Designing a minibinder against a Planomicrobium DUF1871 protein

A tyrosine stands out from one helix of our target, a DUF1871 domain-containing protein from Planomicrobium, and several side chains of a 75-residue helical minibinder gather around its ring. Nothing here is measured in a lab: both the structures and the outcomes are computed predictions.

Target sequence: MVNEEMNKQAGIIMEEWDPLALGGGMYSNPIIDVIEQLQLLDDPSGLAKQIQSIYQISFGIWIPLEKCVAVSYKLLALKFEAKNII

Starting binder: MKKKLSKKEKKLKKKFVKMYDEMAYDLKVNYGFDFSDKKLENITEENEDAVFRALDKGKEGILPVVIKVIAKLLA

Modelled complex:
Amino acid sequence: MVNEEMNKQAGIIMEEWDPLALGGGMYSNPIIDVIEQLQLLDDPSGLAKQIQSIYQISFGIWIPLEKCVAVSYKLLALKFEAKNII
Amino acid sequence: MKKKLSKKEKKLKKKFVKMYDEMAYDLKVNYGFDFSDKKLENITEENEDAVFRALDKGKEGILPVVIKVIAKLLA
Repeated sequence: MVNEEMNKQAGIIMEEWDPLALGGGMYSNPIIDVIEQLQLLDDPSGLAKQIQSIYQISFGIWIPLEKCVAVSYKLLALKFEAKNII
Repeated sequence: MKKKLSKKEKKLKKKFVKMYDEMAYDLKVNYGFDFSDKKLENITEENEDAVFRALDKGKEGILPVVIKVIAKLLA
């Protein structure tokens, strides 16, 4: 179904994003939370603020919002492509 | 050929371009993302059939299509 493949590809995007330069496998818990928000939100600015908050809670580090905005567009494009054949 | 745009499609393209220009401007002034070295016509040409297919079928609003285009620019 759409959600399973979307979740897999979203996880790959967020692991490759690696905003704290920690290397692979260090973001499992925040990525789960981001994927939940991706299912609820259609607004790039809103999703970006949630990503920033999720990572601040997990790591105590405030990722610049512009980085969160950029990855939010990638995630939303993935979600919207899952609704349409492209 | 199927590349001639109808009057309805021309109107939808104008709305798409207007929304894209507004969002790209906001991304530049608020976050420093600059797409000026990428021409909108080249990007829409690459995705033109998908863009109009989604809009014409009424499955997506213009905003989700703009988001998909911007995401490719950010990639």

That tyrosine is the target's Tyr73. Binder Met23 and Leu27 meet it from helix 1, and Ile67, Ile70, Ala71 and Leu74 from helix 4. Each step mutates the best design so far and is compared with it; only improvements are carried forward.

We begin with p.Arg53Asp in helix 3, where the arginine just grazes target Ile86. Probably, this leaves the binder holding the target about as tightly. The aspartate finds no lasting partner, so charge at this fringe position seems to matter little.

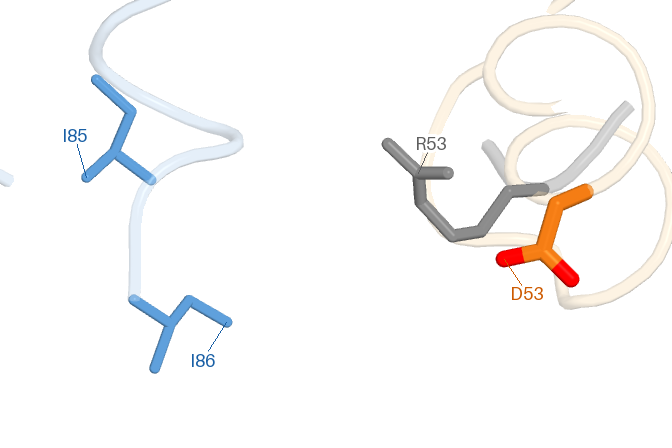
p.Arg53Asp near target Ile85 and Ile86, with the old side chain gray, the new one orange and target residues blue. Throughout, dashed lines are the polar contacts of just the one model drawn; the description keeps to bonds found in a majority of the models.

Next comes p.Ile67Val/p.Ile70Ala in helix 4. Ile67 nestles among target Pro44, Tyr73, Leu76 and Phe80, while Ile70 leans on Tyr73. With both mutations in place, predicted binding falls sharply. The complex cannot be modelled reliably. Trimming both side chains plausibly leaves a hydrophobic patch underfilled, though their shares cannot be separated.

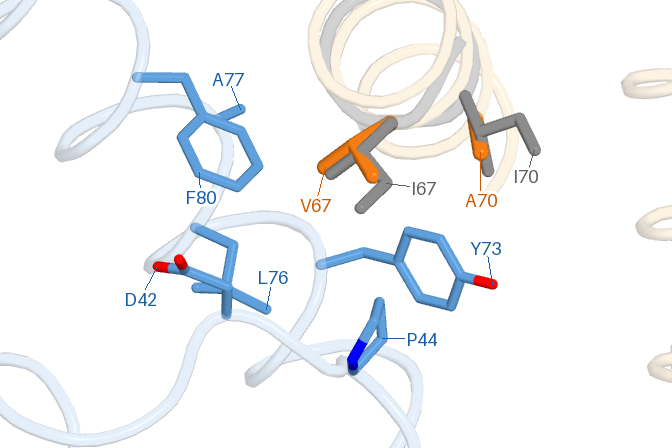
p.Ile67Val/p.Ile70Ala with target Pro44, Tyr73, Leu76 and Phe80.

In helix 1, p.Tyr31Lys replaces a ring lying across target Leu65, Glu66 and Val69. Predicted affinity worsens. The lysine still reaches Glu66 and Val69 but loses Leu65, suggesting that broad nonpolar cover is worth more here than a positive charge beside the glutamate.

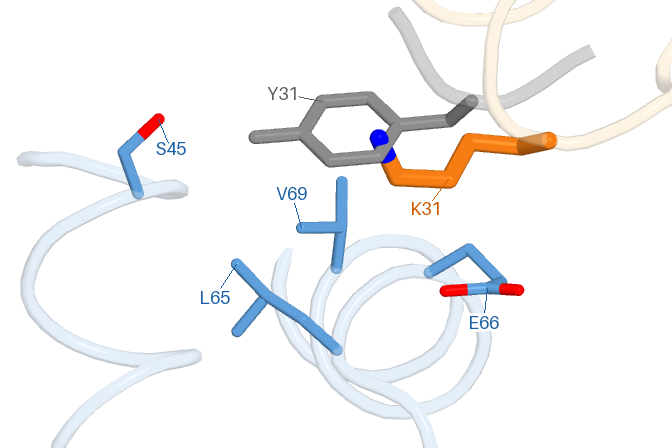
p.Tyr31Lys with target Leu65, Glu66 and Val69.

The pair p.Ile67Trp/p.Leu74His alters the isoleucine in that hydrophobic patch and a leucine touching target Ala70 and Tyr73. For this variant, the interface is predicted to bind far worse. No trustworthy arrangement emerges. Tryptophan may be too bulky, histidine too polar, or both.

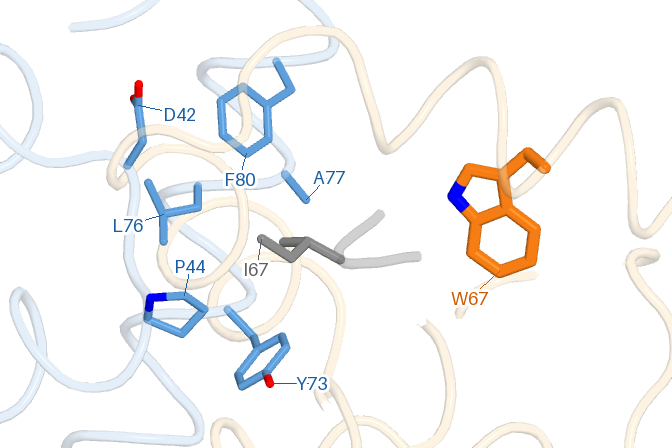
p.Ile67Trp, laid onto the earlier design's pose, with target Pro44, Tyr73, Leu76 and Phe80.

Then p.Ala50Leu/p.Ile67Pro changes the same isoleucine along with a helix 3 alanine that has no regular target partner. These probably leave the binder holding much less tightly. Its placement is again uncertain. Proline lacks the amide hydrogen a helix needs and could distort helix 4, although Leu50 may contribute.

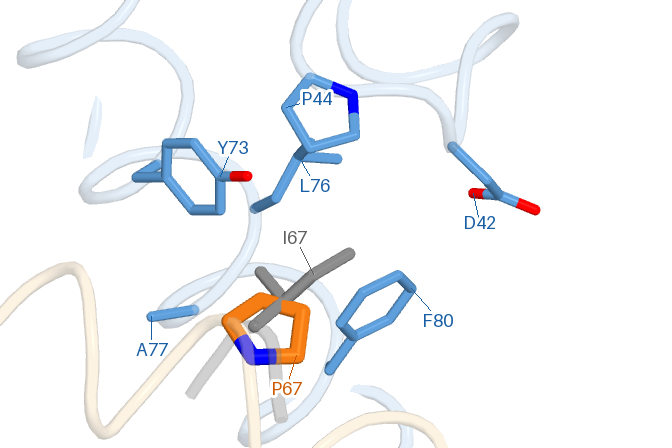
p.Ile67Pro with target Pro44, Tyr73, Leu76 and Phe80.

Also in helix 4, p.Pro64Gln/p.Lys68Ile replaces a proline resting on target Phe80 and a lysine lying along target Ala77, Phe80 and Glu81. With these in place, predicted binding rises, and this becomes the best design so far. Both new residues keep the same partners, while binder Glu60 loses its hydrogen bond to target Asn84. Isoleucine may suit the nonpolar surface better, and glutamine may regularize the helix; neither is tested alone.

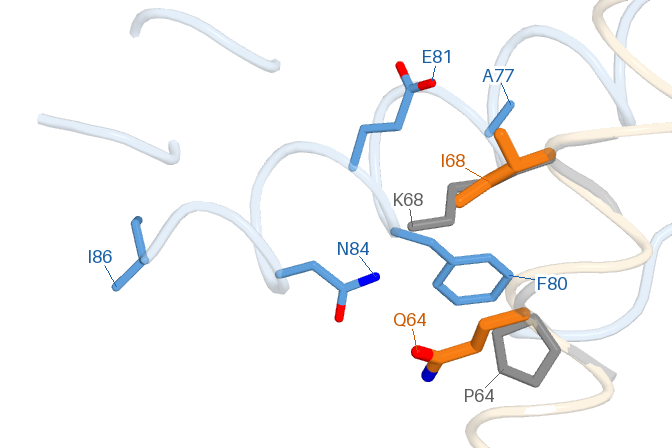
p.Pro64Gln/p.Lys68Ile with target Ala77, Phe80, Glu81 and Asn84.

On that background, p.Ala54Tyr/p.Ala71Trp enlarges two alanines, the first without a settled target contact and the second against target Tyr73. Computed affinity worsens. Tyr54 reaches target Lys83 and Ile85, Trp71 adds target Lys74 and Ala77, and binder Ile68 gains Ile85. However, binder Phe33 and Leu74 both leave target Ala70, so the added bulk may shift the binder out of its seat.

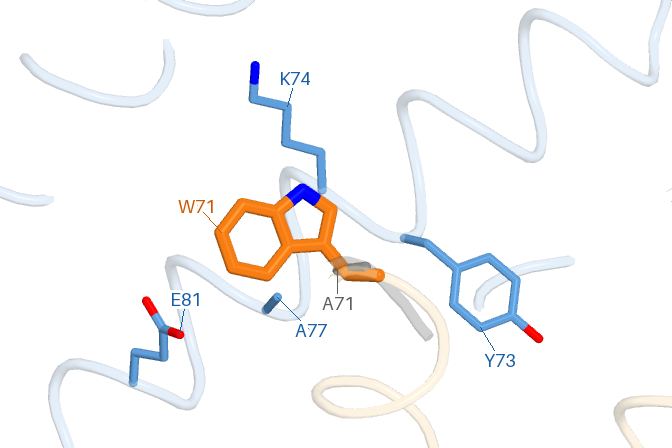
p.Ala71Trp with target Tyr73, Lys74 and Ala77.

The single mutation p.Ile70Tyr swaps an isoleucine beside target Tyr73 for a ring. The modelled interface binds worse. Tyr70 still touches Tyr73, binder Tyr31 gains a hydrogen bond to target Ser45, and binder Ala50 meets target Ile86. But binder Phe33 loses target Ala70, and binder Ile67 loses target Leu76. The larger residue apparently disturbs the central fit.

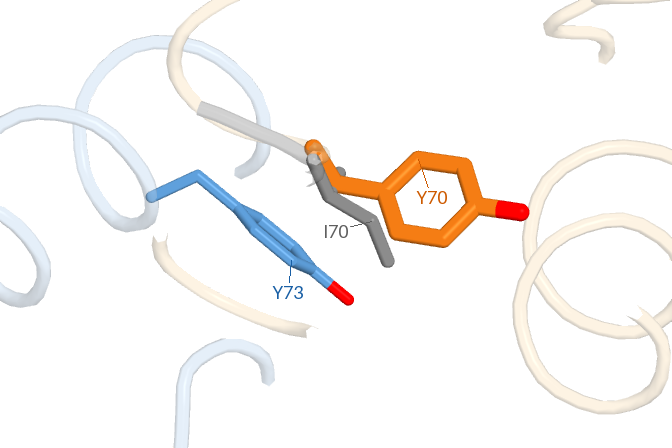
p.Ile70Tyr with target Tyr73.

In p.Phe33Asn/p.Ala71Arg, we replace a loop phenylalanine covering target Glu66 and Ala70, and the alanine against target Tyr73. The pair probably leaves the binder attached less tightly. Asn33 disengages, Arg71 stretches over target Tyr73, Lys74 and Ala77, and binder Val65 picks up target Ile86. Losing the ring could explain this, as could crowding or repulsion near Lys74.

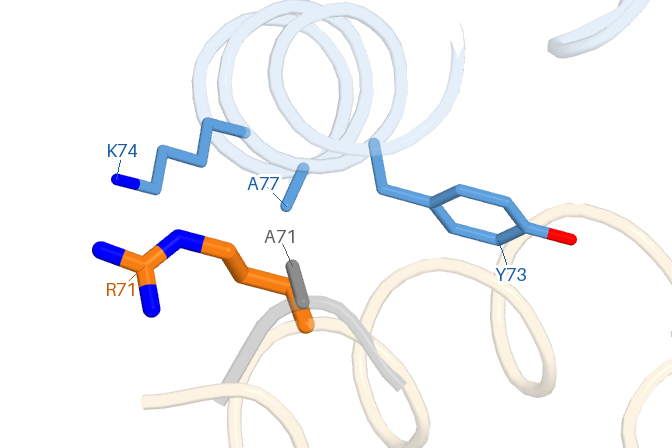
p.Ala71Arg with target Tyr73, Lys74 and Ala77.

The next step, p.Leu63Arg, concerns a helix 4 leucine that does not consistently reach the target. With arginine in place, predicted binding rises, and we carry it forward. Arg63 forms a salt bridge with target Asp43 and a hydrogen bond to the backbone of Asp42. Its long, positive side chain seems well matched to this acidic loop.

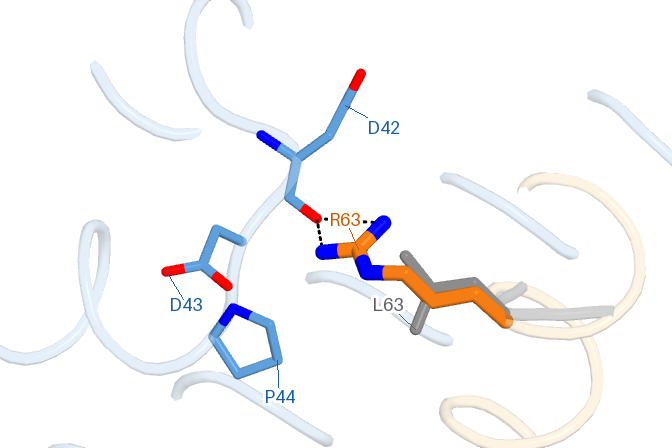
p.Leu63Arg with target Asp42, Asp43 and Pro44.

Now p.Arg53Lys exchanges an arginine that has no persistent target contact in this design. Predicted affinity is essentially maintained. Lysine makes none either, consistent with a tolerant position, and the arginine stays.

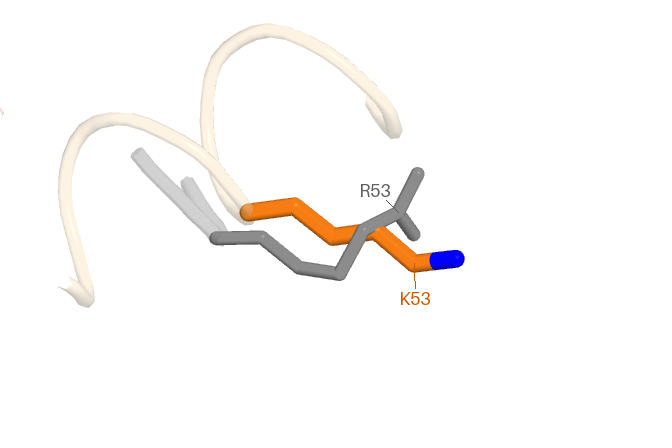
p.Arg53Lys, with no target residue close enough to draw.

Its neighbour, changed by p.Phe52His, also sits off the interface. This variant is predicted to bind worse. Histidine does not engage the target, so contacts offer no explanation; perhaps the phenylalanine supports the binder's own fold.

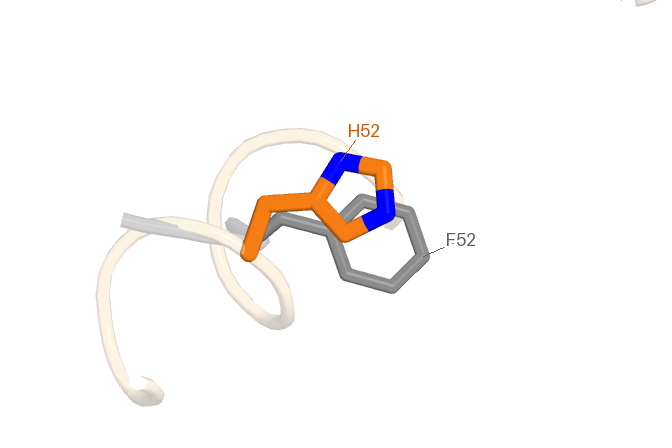
p.Phe52His, with no target residue within drawing range.

The combination p.Tyr31Lys/p.Phe33Ser removes the tyrosine over target Leu65, Glu66 and Val69 and the phenylalanine, which now touches only Glu66. Probably, it leaves the binder holding far less tightly. Neither replacement stays in contact, although binder Leu27 gains target Val69. The drop exceeds that for p.Tyr31Lys alone, on an earlier background, suggesting that both rings help anchor this end.

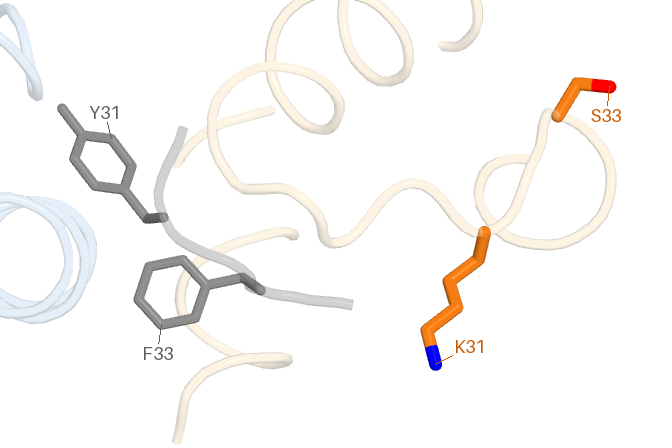
p.Tyr31Lys/p.Phe33Ser, with the old binder laid onto the new pose and no target residue close enough to draw.

In helix 1, p.Val17Leu changes a valine that lies clear of the target. With leucine in place, predicted binding rises, giving a new best design so far. Leu17 also stays off the interface, so the benefit is presumably indirect. Leucine favors helices more than valine does and may fit the binder's interior better.

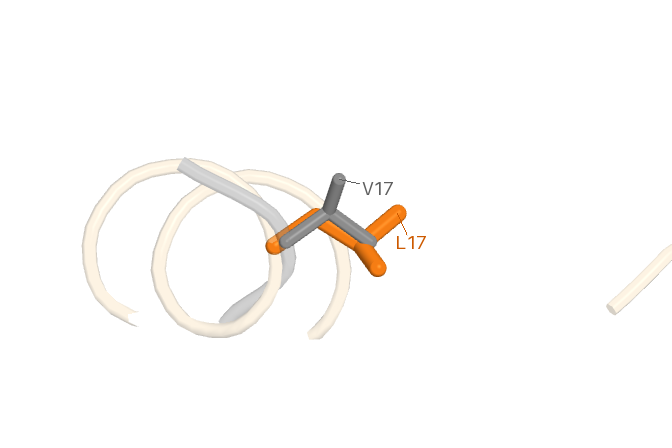
p.Val17Leu, with no target residue near enough to show.

We revisit p.Arg53Lys on this background, where the arginine still lacks a target partner. Computed affinity is again about the same. Lysine likewise finds none, and is not kept.

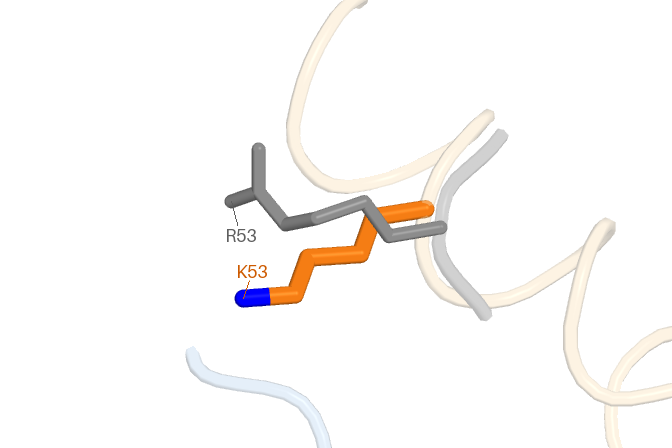
p.Arg53Lys, with no target residue in drawing range.

Likewise p.Phe52His returns, with the phenylalanine still off the interface. The variant is predicted to bind far worse. His52 stays away from the target, but target Asn84 loses both its contact with binder Ala54 and its hydrogen bond with binder Gln64, present in the best design so far. A more polar ring may unsettle the way helices 3 and 4 sit.

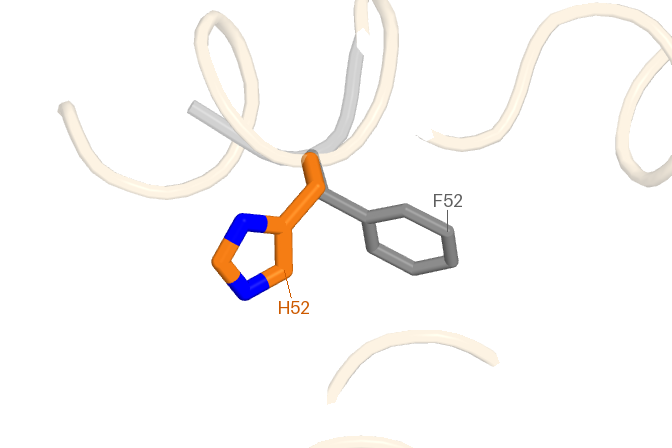
p.Phe52His, with no target residue close enough to show.

In helix 4, p.Gly61Leu adds a side chain where glycine makes no regular target contact. This probably leaves the binder holding much less tightly. Leu61 touches target Ile85, but target Asn84 loses binder Ala54 and its hydrogen bonds with binder Lys57 and Gln64. There seems to be little room here.

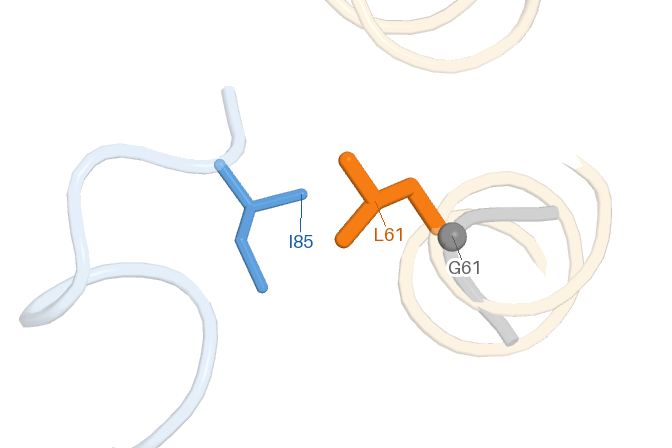
p.Gly61Leu with target Ile85.

Back in helix 1, p.Tyr20Leu replaces a tyrosine with no sustained target contact. With it in place, predicted binding falls steeply. Leu20 has no target partner either, yet binder Ala54 and Gln64 lose their links to target Asn84, and binder Ile67 leaves target Leu76. The ring may brace the helices from within.

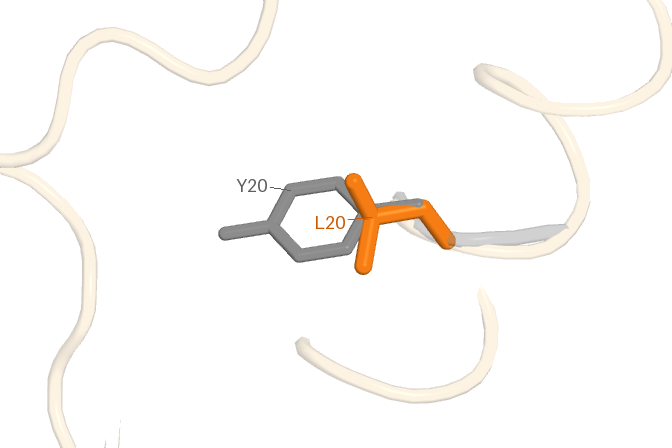
p.Tyr20Leu, with no target residue near enough to draw.

The best design overall carries p.Val17Leu/p.Leu63Arg/p.Pro64Gln/p.Lys68Ile. It is predicted to bind far better than the starting binder, with a confidently modelled interface.

Final binder: MKKKLSKKEKKLKKKFLKMYDEMAYDLKVNYGFDFSDKKLENITEENEDAVFRALDKGKEGIRQVVIIVIAKLLA

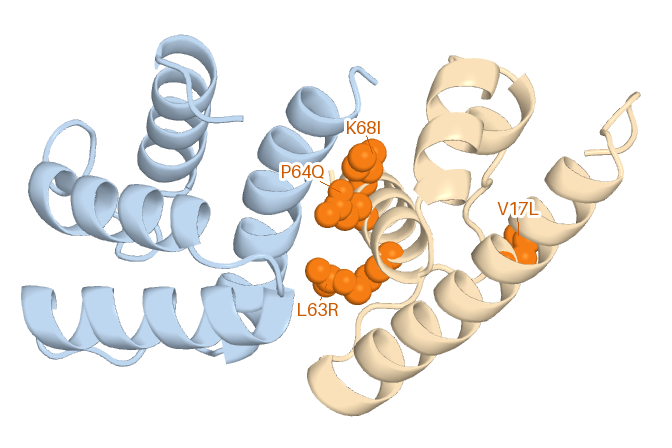
The final complex, with the target pale blue, the binder pale orange and side chains that differ from the start as orange spheres.

For this target, the predictions favor a close hydrophobic fit around its Tyr73, supplied by binder Leu27, Ile67, Ile70, Ala71 and Leu74. Ile67 also reaches target Pro44, Leu76 and Phe80, and Ile68 covers target Ala77, Phe80 and Glu81. At one end, they favor aromatic rings at binder positions 31 and 33, over target Leu65, Glu66, Val69 and Ala70. At the other, they favor binder Arg63 against the target's acidic loop, with binder Lys57 and Gln64 hydrogen bonding to target Asn84. Behind the interface, they prefer binder Leu17, Tyr20 and Phe52, while position 53 tolerates either charge.

They argue against bulk at binder positions 61 and 70, and against polar replacements for the rings at 31 and 52. Replacing Ile67 or Phe33, or enlarging Ala71, also looks unfavorable, though those changes were only tried in pairs. New contacts are no guarantee of better predicted binding when they displace existing ones.